# Minibinder mutations against a Mor domain protein

The target was the Mor transcription activator domain-containing protein from Neisseriaceae.

Target sequence: MMGFEKVEHLLPDTVLDIVDVIGLAATEQLVKAIGGARFKFGKGKVDTERLAILVEAIGEVKTHELLQVYGGEELYVPRCGKALIQLRNHRFYQEFVKLRDIDKKSGLMAMTKLCPKYGISSRTGYTIINEMSRPAAQQAALF

Starting binder: HHESPAEIAARRRAQEERFQAIRDEFYEKNRGLKPGKEGVRKKKALKAKLRKQRKANQAEDAANQ

Predicted complex (target, then binder):
Amino acid sequence: MMGFEKVEHLLPDTVLDIVDVIGLAATEQLVKAIGGARFKFGKGKVDTERLAILVEAIGEVKTHELLQVYGGEELYVPRCGKALIQLRNHRFYQEFVKLRDIDKKSGLMAMTKLCPKYGISSRTGYTIINEMSRPAAQQAALF
Amino acid sequence: HHESPAEIAARRRAQEERFQAIRDEFYEKNRGLKPGKEGVRKKKALKAKLRKQRKANQAEDAANQ
């Protein structure tokens, strides 16, 4: 499954600094778990609830790496909404093409499966398909 | 200029190895440095070094497109 590497250009520098420490995959999980608010990175036993949040999101190894650099800091972790929406759209389109072209499902059946999975309307789903199915140069020309 | 998929993968692997080498050097030189505010200057320097390496990798990627 594609991840934050597909939308790296949409990530703020504060998030890219975290990527530098724990990598793109772990940072995606971190942003999904704690993005949108300030987070206090703990430095021991006193912060066991915050530690559990991190371990559940990115595992023990990545949590250790993150806290070696960020322990004791408090910072706003960006929600990365635009990046996450673009990633959702890429993943949705990739699965749509697989269902239609490889699994030979009708477009309607593919939409029936994927729209609830991604929490979007069929209108949004068709909009994604229309935008993603055009070459990049043609997409620019439509505006 | 045109890179094969294998060449792209090798370049990306080398880029990640450079990040890891920077991180490993920091951890080796700073064994015993507790998480938190101790060594704020050292952690700030690490972040700056990693950011510089990221910019270099981005320039390398652009040069190979």

Nothing was measured in a laboratory: the structures were predicted, and each outcome was judged from the modelled interface.

## Phe19 to Trp, Arg51 to Gly

With tryptophan in place of the binder's Phe19 and glycine in place of its Arg51, predicted binding was greatly reduced. Phe19 had rested against target Asp20, and Arg51 had formed a salt bridge with target Asp17. The candidate could not be placed reliably, and neither mutation could be blamed alone.

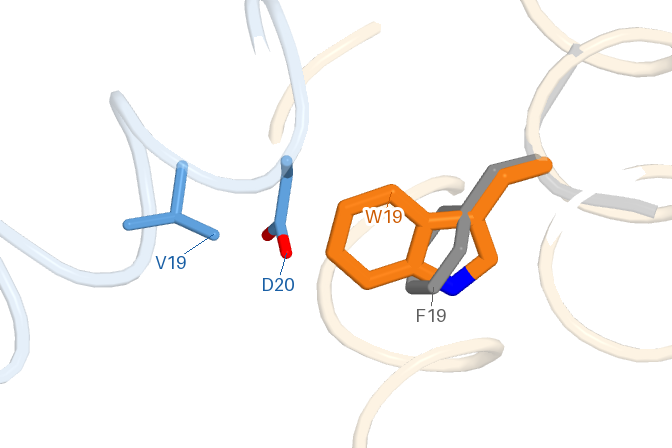
Tryptophan (orange) in place of Phe19 (gray), overlaid on the parent's pose beside target Val19 and Asp20 (blue). Each close-up shows one of several predicted models, with close polar atoms joined by dashes; the text counts only contacts that most of the models share.

## Lys43 to Gly

Glycine in place of binder Lys43 improved predicted binding, and this candidate became the parent. Lysine had leaned on target Val69, which glycine only grazed. Meanwhile Leu46 reached that valine, Val40 met target Gly72, and Arg54 gained a salt bridge to target Asp13. Removing the side chain probably let the binder's second helix settle closer.

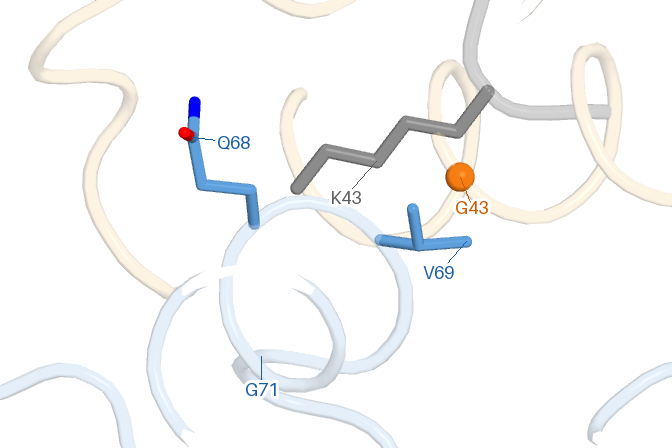
Glycine in place of binder Lys43, near target Gln68, Val69 and Gly71.

## Lys55 to Leu

Leucine in place of Lys55, on the second helix, ranked lower than the parent. Being uncharged, it could not keep lysine's salt bridge to target Asp13. Leu50 gained contact with target Val21, but the new Val40 and Leu46 contacts disappeared.

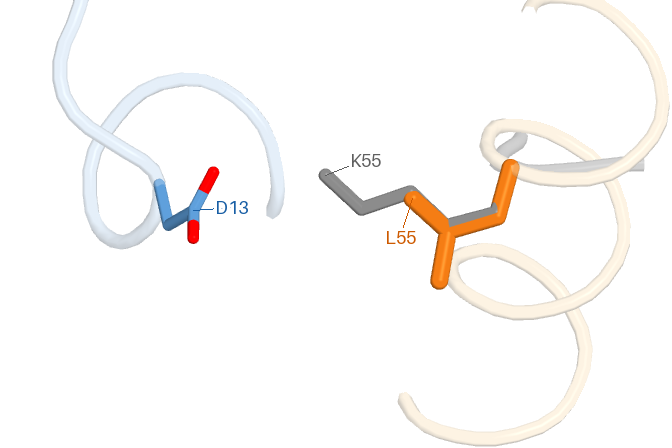
Leucine in place of Lys55, near target Asp13.

## Arg23 to Met, Gly43 to Val

Methionine in place of Arg23, with valine in place of Gly43, was predicted to be strongly deleterious. No dependable complex emerged. From the first helix, Arg23 had touched target Val21 and hydrogen-bonded to the backbone of target Asp20. Losing that donor, crowding position 43, or both could have been responsible.

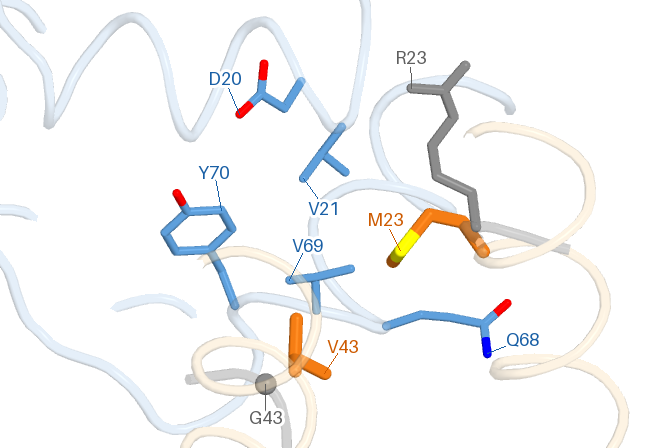
Methionine in place of Arg23 and valine in place of Gly43, overlaid on the parent's pose near target Asp20, Val21 and Val69.

## Phe26 to Ile, Arg54 to Tyr

A candidate with isoleucine in place of Phe26 and tyrosine in place of Arg54 ranked far lower, and its placement was uncertain. Phe26 had lain against target Gln68, while Arg54 had touched target Leu16 and paired with target Asp13, Asp17 and Asp20. Neutral tyrosine plausibly suited that acidic patch poorly, although its effect was not isolated.

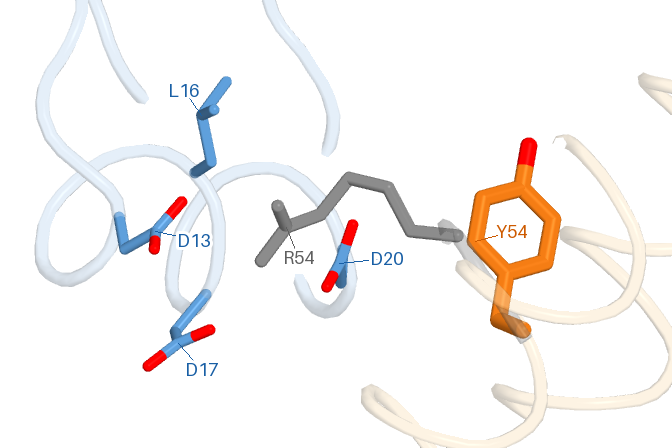
Tyrosine in place of Arg54, overlaid on the parent's pose near target Asp13, Leu16, Asp17 and Asp20.

## Arg13 to Gln

Glutamine in place of Arg13, on the binder's first helix, reduced predicted binding. Neither side chain made a lasting target contact, so the contacts did not explain the result.

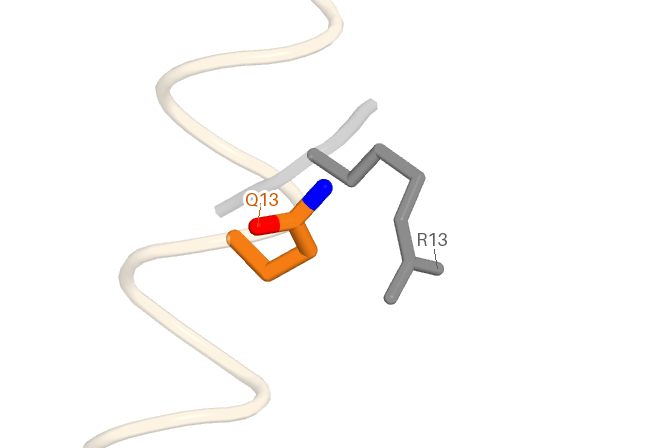
Glutamine in place of Arg13, with no target residue close enough to draw.

## Arg31 to Leu

Predicted binding was sharply reduced with leucine in place of Arg31, in the binder's loop. The candidate had no trustworthy placement, yet arginine had held no steady target contact, leaving the cause unclear.

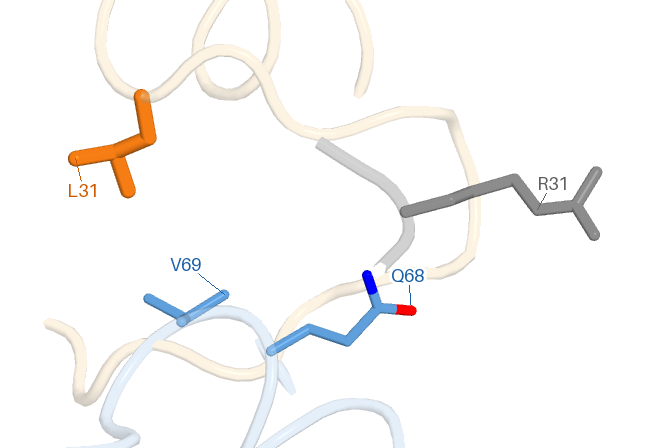
Leucine in place of Arg31, overlaid on the parent's pose near target Gln68 and Val69.

## Tyr27 to Asn

Asparagine in place of Tyr27, on the first helix, ranked far lower. The ring had covered target Glu65 and Gln68, which asparagine was apparently too short to reach. The binder shifted, Val40 left target Gly72, and Arg12 formed a salt bridge with target Glu8.

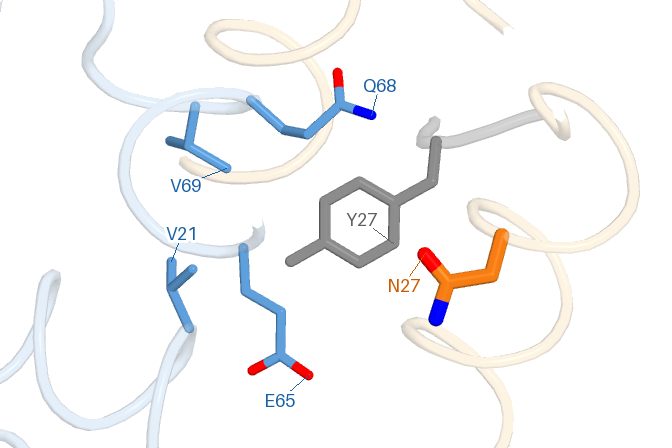
Asparagine in place of Tyr27, near target Glu65 and Gln68.

## Phe19 to Met

Methionine in place of Phe19, on the first helix, was predicted to be neutral and was not kept. Both residues rested on target Asp20, suggesting that a ring was unnecessary. Target Val21 exchanged contact with Arg23 for contact with Leu50, and Lys47 reached target Asp17.

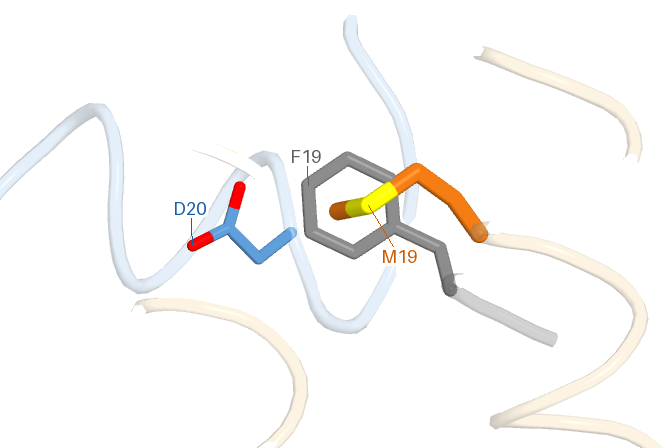
Methionine in place of Phe19, beside target Asp20.

## Tyr27 to Asn, Pro35 to Gln

Asparagine in place of Tyr27, combined with glutamine in place of Pro35, reduced predicted binding. The tyrosine's contacts vanished again, as did Lys47's salt bridge to target Glu73. In the loop, proline had touched target Lys43, whereas glutamine hydrogen-bonded to the backbone of target Gly44. That bond may explain why the loss was smaller than with Asn27 alone.

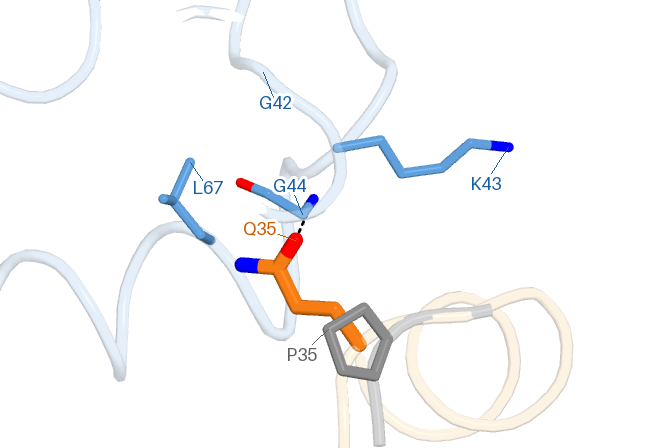
Glutamine in place of Pro35, with the parent overlaid on the new pose near target Gly42, Lys43 and Gly44.

## Phe19 to Tyr, Asn30 to Gln

Together, tyrosine in place of Phe19 and glutamine in place of Asn30 were predicted to be deleterious. Tyrosine added a hydrogen bond to target Asp20, and loop position 30 still only brushed target Gln68. However, Arg54 no longer packed against target Asp20, nor Val40 against target Gly72, which may have outweighed the gain.

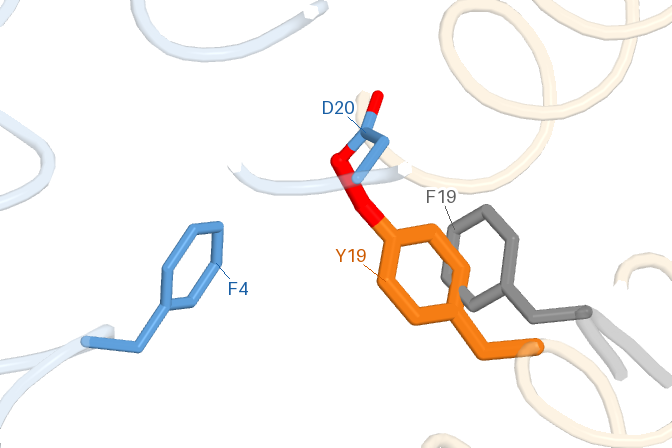
Tyrosine in place of Phe19, near target Phe4 and Asp20.

## Lys47 to Arg

Arginine in place of Lys47, on the second helix, ranked higher and joined Gly43 in the parent. It preserved the contacts with target Val69 and Tyr70 and the salt bridge to target Glu73, while adding a hydrogen bond to the valine's backbone. Its broad guanidinium group probably served both polar partners at once.

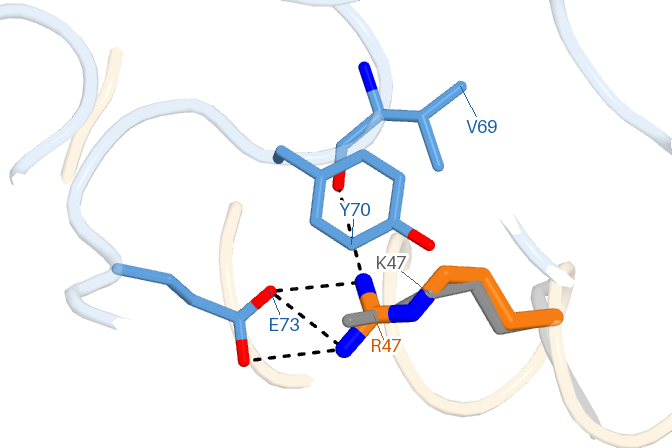
Arginine in place of Lys47, beside target Val69, Tyr70 and Glu73.

## Phe26 to Met, Lys55 to Ser

With methionine in place of Phe26 and serine in place of Lys55, predicted binding was much reduced. The ring's light contacts with target Gln68 and Val69 were lost, along with lysine's salt bridge to target Asp13, though Arg54 gained a hydrogen bond to the backbone of target Leu16. The missing charge echoed the Leu55 candidate, but either mutation could have contributed.

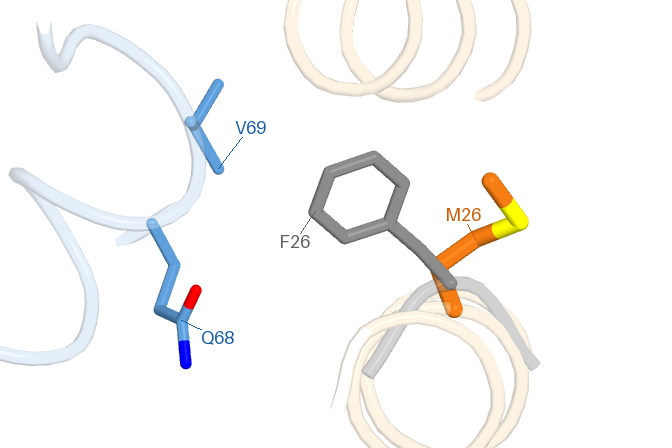
Methionine in place of Phe26, near target Gln68 and Val69.

## Tyr27 to Leu

Leucine in place of Tyr27 ranked lower. Both touched target Gln68, so no lost contact accounted for the drop. Taken with the asparagine result, this suggested a preference for a broad aromatic side chain.

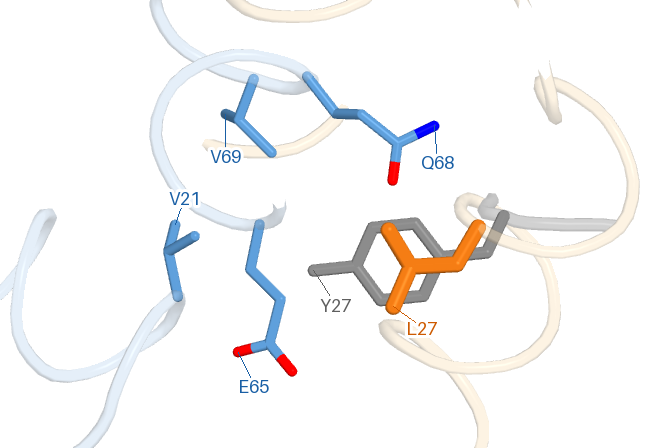
Leucine in place of Tyr27, near target Glu65 and Gln68.

## Arg54 to Lys

Lysine in place of Arg54 was predicted to be highly deleterious, leaving no credible binding arrangement. Arginine had bridged target Asp13, Asp17 and Asp20 along one helix face. Because lysine kept the charge, arginine's reach and multiple hydrogen-bond donors were probably what it lacked.

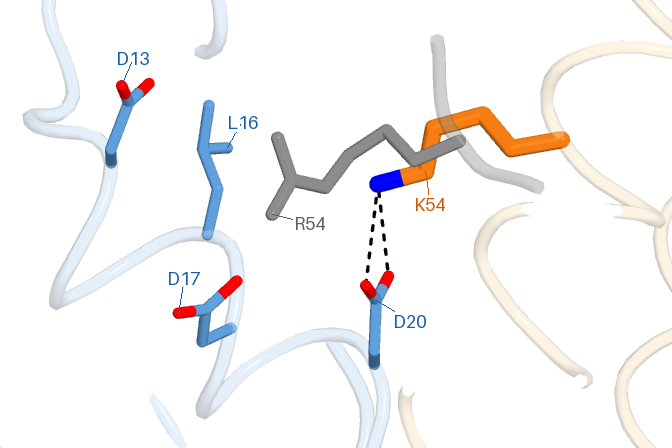
Lysine in place of Arg54, overlaid on the parent's pose near target Asp13, Asp17 and Asp20.

## Phe26 to His, Arg51 to Lys

Histidine in place of Phe26, with lysine in place of Arg51, left predicted binding essentially unchanged, and the parent stayed. Like phenylalanine, histidine skimmed target Gln68 and Val69. Lysine kept the salt bridge to target Asp17 and added one to target Asp13, while Lys44 lost contact with target Glu73. A ring and a positive charge may have sufficed at these sites.

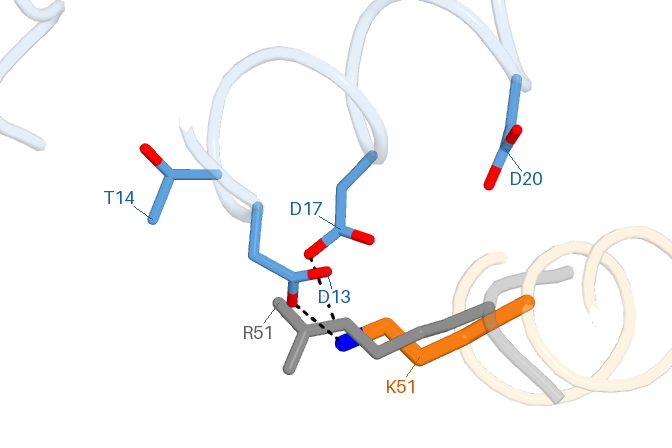
Lysine in place of Arg51, near target Asp13 and Asp17.

## Val40 to Tyr

Predicted binding was reduced by tyrosine in place of Val40, on the second helix. Valine had fitted against target Gly72 and Glu73. Tyrosine touched only the glutamate, which Lys44 no longer reached, so the ring was perhaps too bulky.

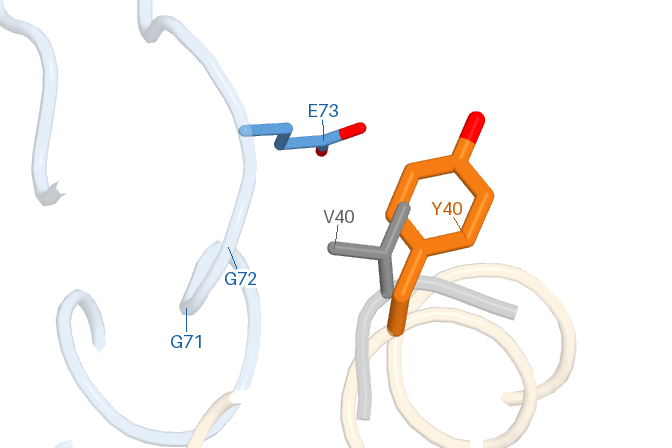
Tyrosine in place of Val40, near target Gly71, Gly72 and Glu73.

## Phe19 to Met, Pro35 to Asn

Methionine in place of Phe19, with asparagine in place of Pro35, was predicted to be beneficial, and both were carried forward. Methionine stayed against target Asp20. Asparagine traded proline's contacts with target Lys43 and Gly71 for a hydrogen bond to the backbone of target Gly42, and Phe26 settled onto target Gln68. Since Met19 alone had been neutral in an earlier parent, asparagine was the likelier contributor.

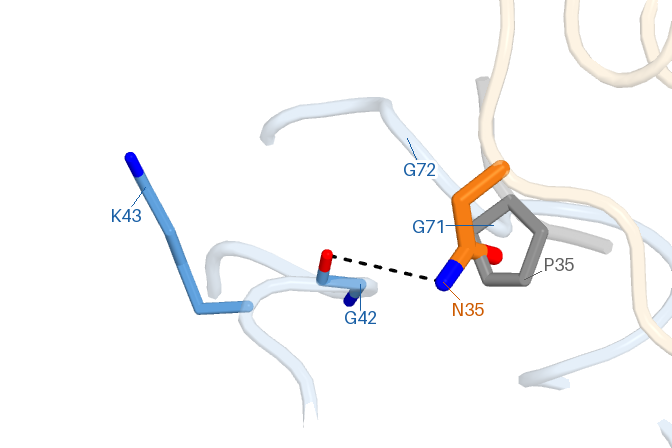
Asparagine in place of Pro35, near target Gly42, Lys43 and Gly71.

## Asn35 to Met, Gly43 to Ala

The candidate with methionine in place of Asn35 and alanine in place of Gly43 ranked lower. Methionine gave up the hydrogen bond to lie against target Lys43, Gln68 and Gly71, and alanine pressed on target Val69. Val40 and Lys44 lost their target contacts. Either the missing bond or the added bulk could have been responsible.

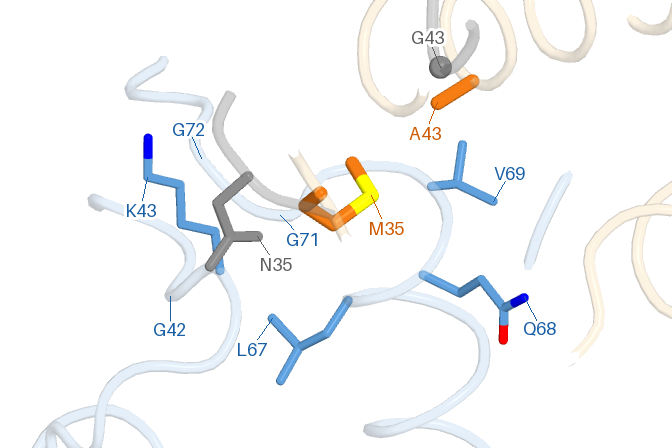
Methionine in place of Asn35 and alanine in place of Gly43, near target Gly42, Gln68, Val69 and Gly71.

## The best design and what the predictions favored

The best design carried methionine in place of Phe19, asparagine in place of Pro35, glycine in place of Lys43 and arginine in place of Lys47. It ranked far higher than the start, with a confidently predicted interface.

Final binder: HHESPAEIAARRRAQEERMQAIRDEFYEKNRGLKNGKEGVRKGKALRAKLRKQRKANQAEDAANQ

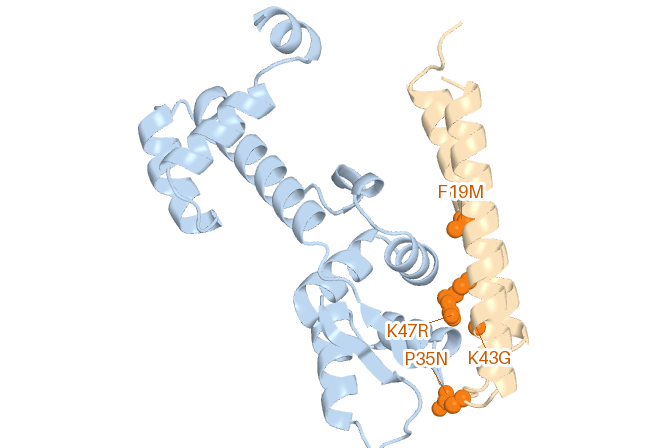
The final complex, with the target pale blue, the binder pale orange and the mutated side chains as orange spheres.

The predictions favored positive side chains facing target Asp13, Asp17 and Asp20: arginine specifically at binder position 54, arginine or lysine at 51, and lysine at 55. Leu50 and either methionine or phenylalanine at 19 covered target Asp20, while Arg23 bonded to its backbone.

Along target Glu65 to Glu73, they favored tyrosine at binder position 27, probably a ring at 26, compact valine at 40, glycine at 43 and arginine at 47, supported by Lys44 and Leu46. At 35, an amide able to bond to the target's backbone appeared useful.

They argued against lysine at 54, smaller side chains at 27, bulk at 40 or 43, and removing the charge at 55. Neutral replacements for Arg13 and Arg31 were also disfavored, even though neither arginine steadily touched the target.